# Reading a helical binder on S-adenosylmethionine decarboxylase, one mutant at a time

The target is the S-adenosylmethionine decarboxylase proenzyme from an Actinomycetes bacterium; the mature enzyme supplies a building block for polyamine synthesis. The binder is a 78-residue helical miniprotein.

Target sequence: MSPLAMPRLGRHVVADVDSCTHELLDDAAGLELLLREAARVAGATLLSAHHHRFEPFGASAMCVLSESHISIHTWPELGAATLDAYTCGDHADPRRAIDHVLRVLEPGGVRLVELARGGDSLESRPIPWPSSARA

Starting binder sequence: QDYEYDLSQESLPALIRFLAKILRRRMKKSGGSSEEALEAFYDEYKDFIEFFARDNGVSTEELVKLAKKALEEEDEDQ

Structures and binding changes alike are a computational model's predictions, not observations. Each mutant is built on the incumbent, the best design so far by prediction, and replaces it only if it is predicted to bind better.

## The site and the starting contacts

The site is mostly helical. One target helix offers Leu24, Ala29, Gly30, Leu31, Leu33 and Leu34, with charged Glu23, Glu32, Glu37, Arg36 and Arg40 among them. A second stretch brings His100, Arg103, Val104 and Leu105, and loops add Thr21, Asp27 and Glu106.

Helix 1 of the binder sets Phe18 among Leu24, Asp27, Gly30, Leu34 and Val104, with Leu15 on Leu33. Its positive residues meet acids: Lys21 pairs with Asp27, Arg24 with Glu23, and Arg25, Arg26 and Lys29 with Glu106. Helix 2 adds Tyr45 on Val104, Phe48 on Glu37, Phe51 on Arg40 and Phe52 on Leu33.

## The outer turns of helices 1 and 2

What happens if two greasy side chains on helix 1 change shape but stay greasy? The first mutant is L7F/L15M. Leu7 lies against target Arg36, and Leu15 against Leu33. Predicted binding is essentially unchanged, so the incumbent stays. Phe7 and Met15 keep the same partners, probably because both replacements remain hydrophobic.

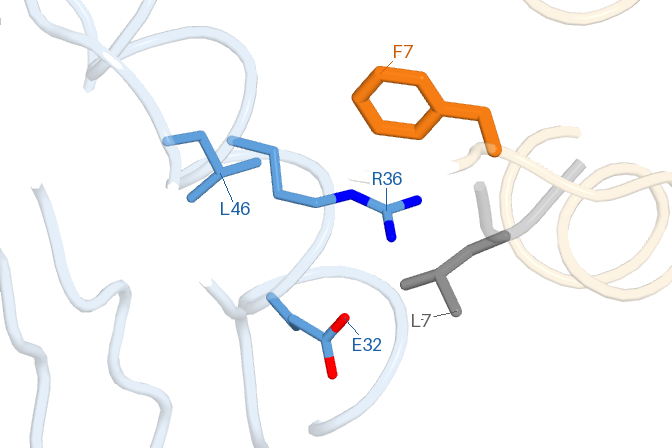
L7F in close-up, with the old side chain gray, the new one orange, and target residues Glu32, Arg36 and Leu46 blue. Dashes in these pictures mark polar contacts in a single prediction; only those that persist from model to model count as bonds in the text.

Can helix 1 carry more bulk at position 14 while helix 2 gives up a charge? In A14V/E44L, Ala14 only grazes target Ala29 and Leu33, while Glu44 forms a salt bridge with Arg103. By the model, this mutant is about as likely to bind as the incumbent, which is kept. Val14 now rests on Ala29 and Leu33, but Leu44 has little contact with Arg103. A small hydrophobic gain may offset the lost charge pair.

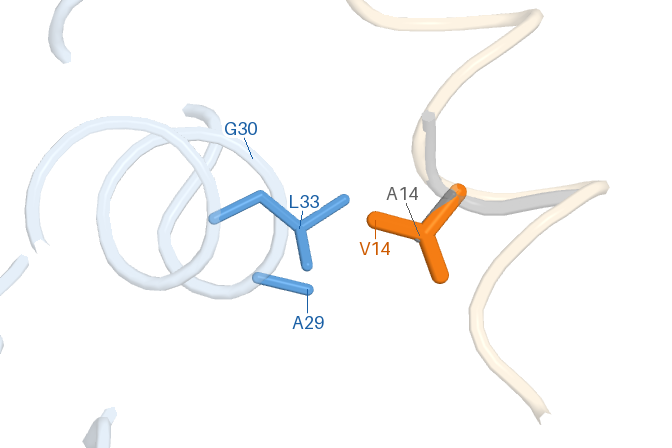
A14V beside target residues Ala29, Gly30 and Leu33.

Does a larger aromatic at position 5 help, alongside a tyrosine that loses its hydroxyl? The mutations are Y5W/Y45F. Tyr5 makes only slight contact with target Glu32, Arg36 and Ala49; Tyr45 sits on Val104. Predicted affinity falls, and neither mutation is kept. Trp5 reaches Leu33 and Phe45 touches both Arg103 and Val104, yet Phe18 loses Val104, and Lys21 and Ile22 lose Leu24. Those losses may outweigh the new contacts, though the pair doesn't show which mutation is responsible.

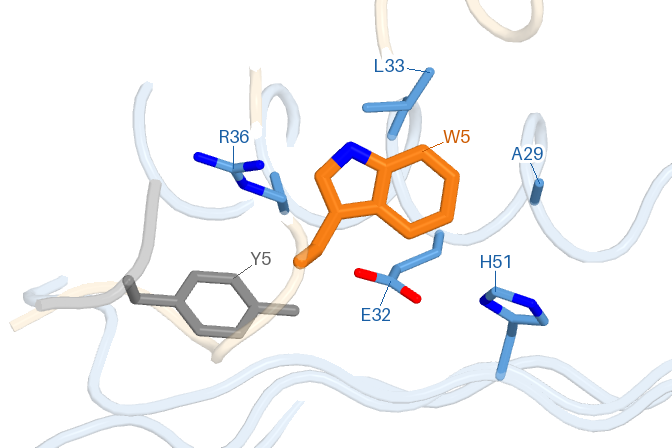
Y5W, with the old binder laid onto the new pose, near target residues Ala29, Glu32, Leu33, Arg36 and His51.

## Where helix 1 meets Glu106 and helix 2 meets Arg40

Should a charged residue near Glu106 give way to a neutral one? The next mutant is R25M/Y45H/F51Y. Arg25 forms a salt bridge with target Glu106 and hydrogen-bonds to the backbone of Val104 and Leu105. Tyr45 contacts Val104, and Phe51 contacts Arg40. This mutant is predicted to strengthen binding, so all three mutations carry forward.

Met25 settles against Thr21, Leu24, Leu105 and Glu106. His45 touches Arg103 as well as Val104, and Tyr51 adds Glu37 to Arg40. Met25 plausibly suits the nearby leucines, while Arg26 and Lys29 can still answer Glu106. The three changes arrive together, so none can claim the gain.

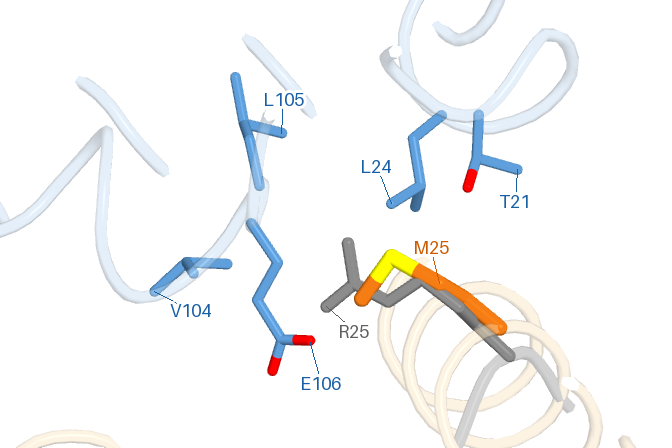
R25M among target residues Thr21, Leu24, Val104, Leu105 and Glu106.

How much freedom is there in the middle of helix 1? A14E/L15Y/F18V puts an acid at 14, an aromatic at 15 and a smaller side chain at 18. In the incumbent, Ala14 and Leu15 make light contact around target Leu33, while Phe18 fills a patch formed by Leu24, Asp27, Gly30, Leu31 and Leu34. Predicted binding is far weaker, and the incumbent stands. The model no longer settles on a trustworthy arrangement, so there are no new contacts to interpret. Valine's smaller size may leave the Phe18 patch underfilled, but the three changes can't be separated.

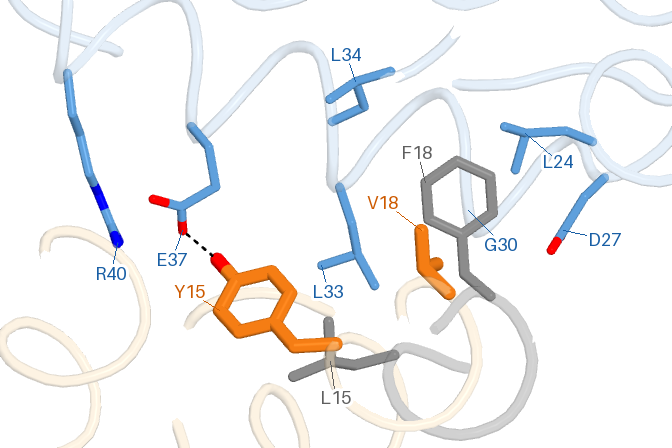
F18V and L15Y near target residues Leu24, Asp27, Gly30, Leu33, Leu34, Glu37 and Arg40.

What if Phe48 gains a hydroxyl while its neighbor loses a charge? The mutant is D47N/F48Y. Asp47 lies at the edge of target Glu37 and Arg40, and Phe48 rests on Glu37 and His100. The model makes this mutant less likely to bind, and it is set aside. The binder shifts: Tyr48 hydrogen-bonds to the backbone of Ala29 and touches Glu32, Leu33 and Arg36, Asn47 holds no steady contact, and Phe52 loses Glu37. The polar hydroxyl may favor this other placement.

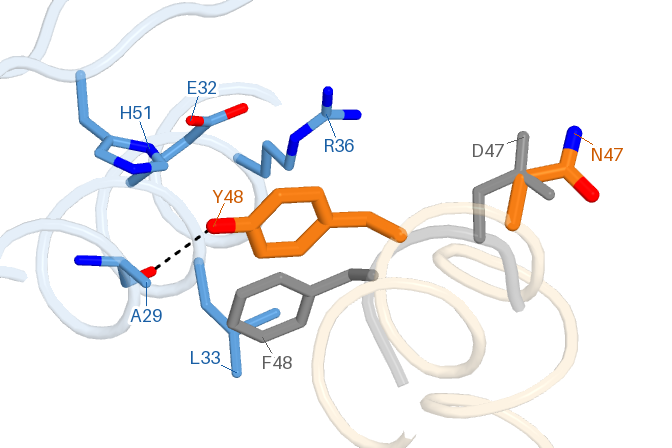
F48Y and D47N, with the old binder laid onto the new pose, near target residues Ala29, Glu32, Leu33, Arg36 and His51.

Could histidine replace Phe48 if Tyr51 and Asp55 change too? In F48H/Y51F/D55A, Phe48 starts on target Glu37 and His100, Tyr51 on Glu37 and Arg40, and Asp55 in a salt bridge with Arg36. Predicted affinity drops sharply, and the incumbent is unchanged. Again no dependable arrangement emerges. Removing Asp55's charge gives up its pairing with Arg36, a plausible part of the cost, but the blame remains shared.

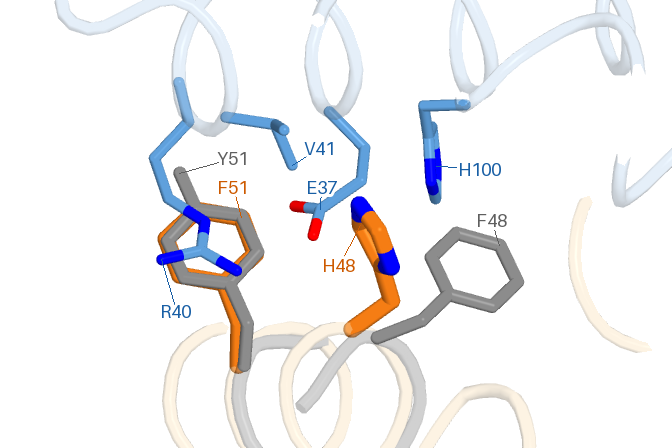
F48H and Y51F, with the mutant laid onto the earlier design's pose, near target residues Glu37, Arg40, Val41 and His100.

## The Leu33 edge and position 48

Can a longer polar side chain do more than a serine at the edge? S11Q/N56F is next. Ser11 just reaches target Leu33, and Asn56 has no steady target contact. Predicted binding is stronger, and both mutations join the incumbent. Gln11 lies on Leu33 and hydrogen-bonds to Glu32, while Phe56 still makes no steady target contact; Phe48 loses His100. Glutamine's added length probably helps it reach both partners, though any contribution from Phe56 is left unexplained by the contacts.

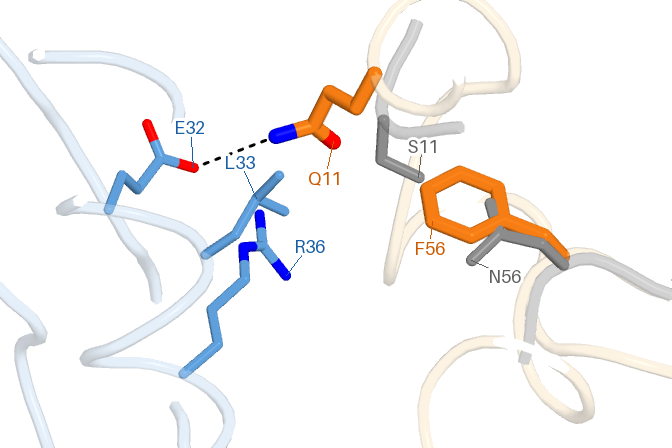
S11Q and N56F, with target residues Glu32, Leu33 and Arg36.

Would a flexible, unbranched side chain serve at position 48? The mutant G32L/F48M tests methionine there, plus a leucine in a binder loop. Gly32 has no steady target contact, and Phe48 now touches only Glu37. By prediction, binding is improved, and both mutations carry forward. Met48 contacts Glu37, His100 and Val104. Its flexible hydrophobic chain may suit this mixed surface, but Leu32, still away from the target, could also matter in ways the contacts don't show.

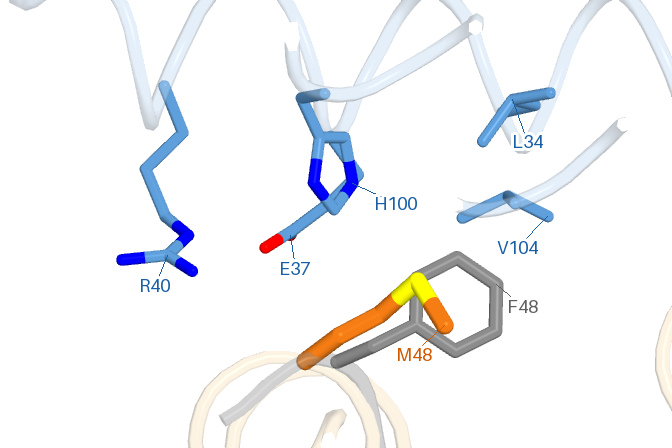
F48M beside target residues Leu34, Glu37, Arg40, His100 and Val104.

Does position 48 accept a shorter, branched side chain, and does position 29 accept a different positive one? In K29R/M48V, Lys29 forms a salt bridge with target Glu106 and hydrogen-bonds to its backbone; Met48 spans Glu37, His100 and Val104. The mutant is predicted to weaken binding greatly, so neither mutation is retained. Arg29 hydrogen-bonds to the backbone of Ser19 and Glu106 but loses the salt bridge, and Val48 loses Glu37. Valine's shorter reach may contribute, though this pair alone can't settle it.

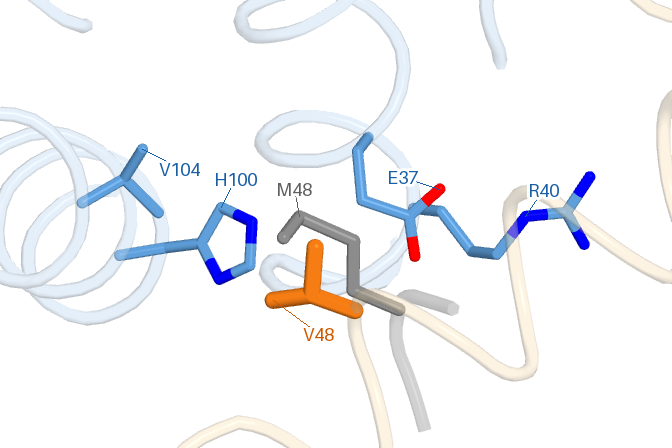
M48V beside target residues Glu37, Arg40, His100 and Val104.

## The Leu24 side of helix 1

Is isoleucine's branching important at position 22? L7A/I22L/S30A offers a first look. Leu7 barely reaches target Arg36, Ile22 sits on Leu24 and Val104, and Ser30 touches nothing steadily. Predicted affinity stays about level, so the incumbent remains. Leu22 keeps both partners, as expected between hydrophobic side chains of equal size. Ala7 loses its slight contact, and Ala30 remains clear of the target.

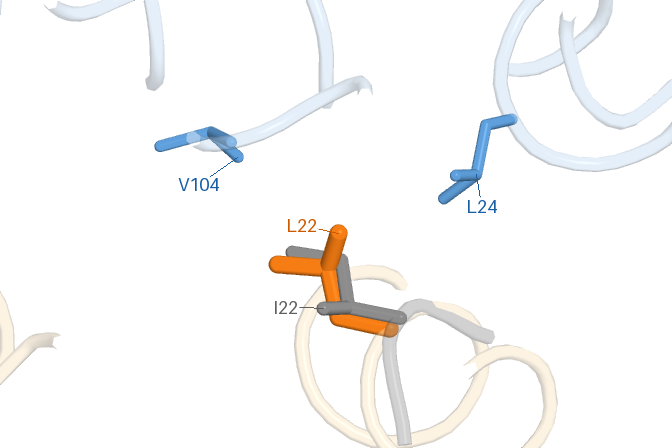
I22L with target residues Leu24 and Val104.

What if I22L returns with two swaps between positive residues? In I22L/R26K/K28R, Ile22 again starts on target Leu24 and Val104, Arg26 pairs with Glu106, and Lys28 has no steady target contact. The model sees no clear change in binding, and the incumbent holds. Leu22 keeps its partners, Lys26 keeps the salt bridge, and Arg28 gains one with Glu23. Preserved charge likely explains the tolerance at 26; the extra pair at 28 brings no visible benefit.

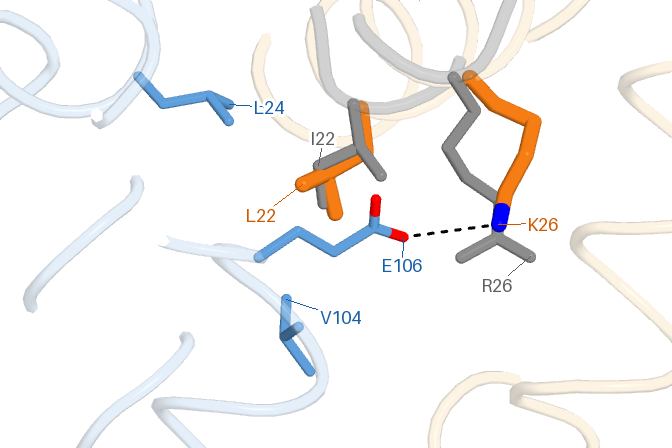
I22L and R26K with target residues Leu24, Val104 and Glu106.

## Between Leu33 and the His100 side

Could polar groups replace the two hydrophobic residues facing Leu33? L15T/F52E puts the question directly. Leu15 contacts target Leu33, and Phe52 contacts Leu33 and Glu37. Predicted binding is much reduced, and the mutant is dropped. The binder adopts a different arrangement in which Thr15 hydrogen-bonds to Asp27, while Glu52 touches Ala29 and brings its negative charge near Asp27. Lost hydrophobic contact and like-charge repulsion are both plausible causes.

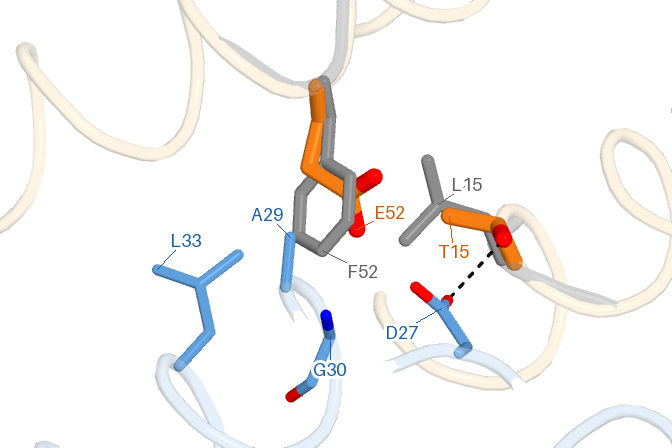
F52E and L15T, with the old binder laid onto the new pose, near target residues Asp27, Ala29, Gly30 and Leu33.

What does K29R do without a change at position 48? Here it comes with K69E, on helix 3. Lys29 has its salt bridge and backbone hydrogen bond at target Glu106; Lys69 has no steady target contact. Predicted binding is much the same, and the incumbent stays. Arg29 keeps both interactions, consistent with its retained positive charge, and Glu69 remains away from the target. This makes K29R a less likely culprit in its earlier pairing with M48V.

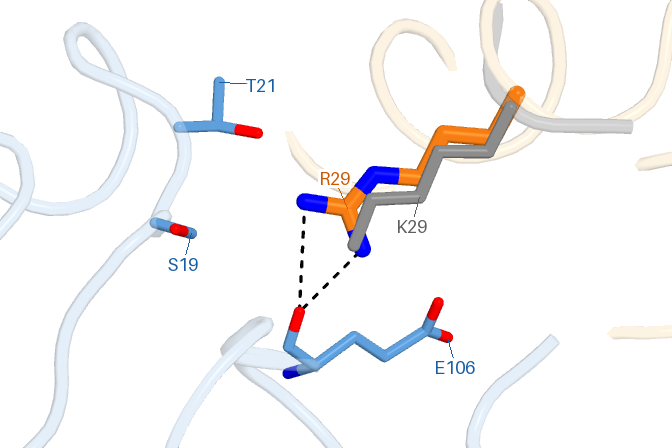
K29R near target residues Ser19, Thr21 and Glu106.

Can position 11 be shortened while position 14 becomes very large? The mutant is Q11N/A14W. Gln11 lies on target Leu33, and Ala14 only brushes Ala29 and Leu33. The model predicts a steep loss of binding, so neither mutation is carried forward. The binder shifts, Asn11 and Trp14 hold no steady target contact, and Lys21 loses Leu24. Tryptophan may simply be too bulky here, but Asn11's shorter reach could also contribute.

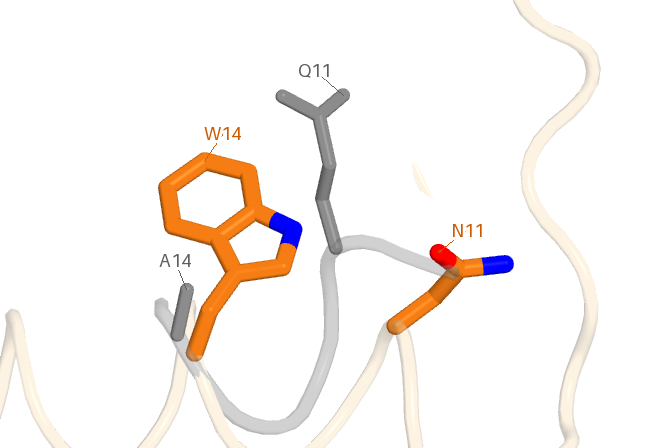
Q11N and A14W, with the old binder laid onto the new pose and no target residue close enough to be drawn.

Could hydrogen bonds and salt bridges stand in for the hydrophobic center? L15R/F18N/F52K makes that exchange. Leu15 contacts target Leu33; Phe18 covers Leu24, Asp27, Gly30, Leu31 and Leu34; Phe52 touches Leu33 and Glu37. This mutant is far less likely to bind, by the model, and the incumbent survives. In a different arrangement, Arg15 and Lys52 both form salt bridges with Asp27, and Asn18 hydrogen-bonds to Asp27 and to the backbone of Glu23. These polar contacts apparently don't repay the lost hydrophobic ones.

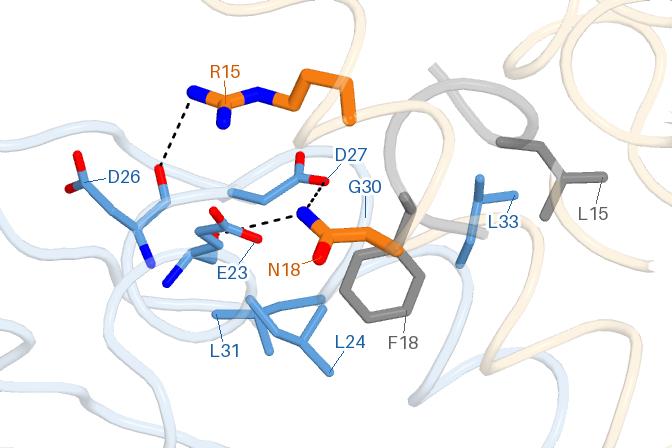
F18N and L15R among target residues Glu23, Leu24, Asp26, Asp27, Gly30, Leu31 and Leu33.

What happens when M48V returns, now with Y51F? Met48 spans target Glu37, His100 and Val104, while Tyr51 rests on Arg40. Predicted affinity falls steeply, and both mutations are rejected. Val48 keeps only His100, Phe51 still contacts Arg40, and Lys21 loses Leu24. Valine's smaller size again fits the loss of contact, although Y51F may share the cost.

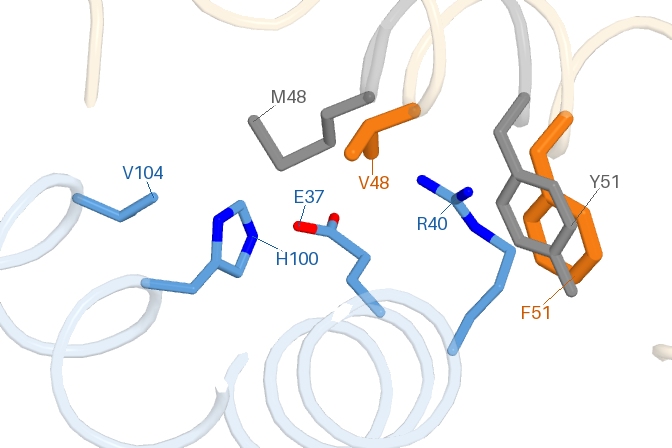
M48V and Y51F near target residues Glu37, Arg40, His100 and Val104.

## What this target wants from a binder

The final incumbent carries S11Q, R25M, G32L, Y45H, F48M, F51Y and N56F, and is predicted to bind far more strongly than the starting design.

Final binder sequence: QDYEYDLSQEQLPALIRFLAKILRMRMKKSGLSSEEALEAFYDEHKDMIEYFARDFGVSTEELVKLAKKALEEEDEDQ

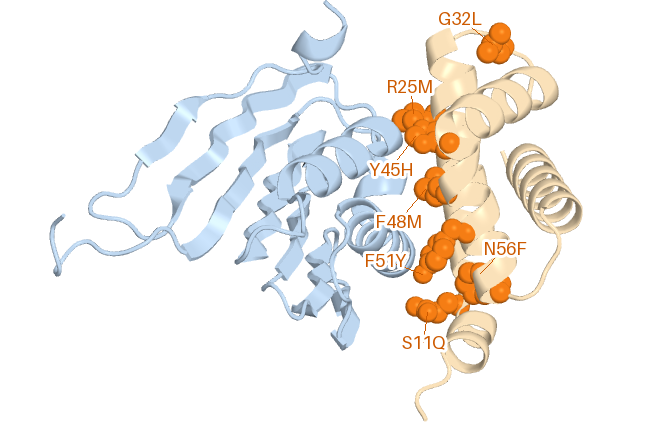
The whole final complex, with the target pale blue, the binder pale orange, and side chains that differ from the start shown as orange spheres.

The predictions favor a hydrophobic center on the binder: Leu15, Phe18 and Phe52 against the target's Leu33 and Leu24 region. Every mutant that puts polar or charged residues at these positions fares far worse, though always in combination. Methionine at 15 appears tolerable, and position 22 accepts isoleucine or leucine.

Around that center, positive charge suits the acidic rim. Arg26 and Lys29 answer Glu106, and swapping lysine and arginine at either place can be neutral. Lys21 faces Asp27 and Arg24 faces Glu23; neither is mutated here, so their importance is inferred from contacts alone. Position 25 is different: methionine, near Leu24 and Leu105, belongs to an improved combination.

On helix 2, the predictions favor methionine at 48, where it reaches Glu37, His100 and Val104. Tyrosine, histidine and valine there all appear in weaker mutants. Tyr51 on Arg40 and His45 on Arg103 and Val104 are sensible to keep, but neither is tested alone. At the edge, Gln11 suits Leu33, while position 14 seems best kept small: valine is tolerated, whereas glutamate and tryptophan appear in mutants that fare far worse.

So keep the center greasy, the rim positive and position 14 compact, and be wary of trading hydrophobic contact for new polar bonds. Single mutations would be the natural way to untangle the shared credit and blame.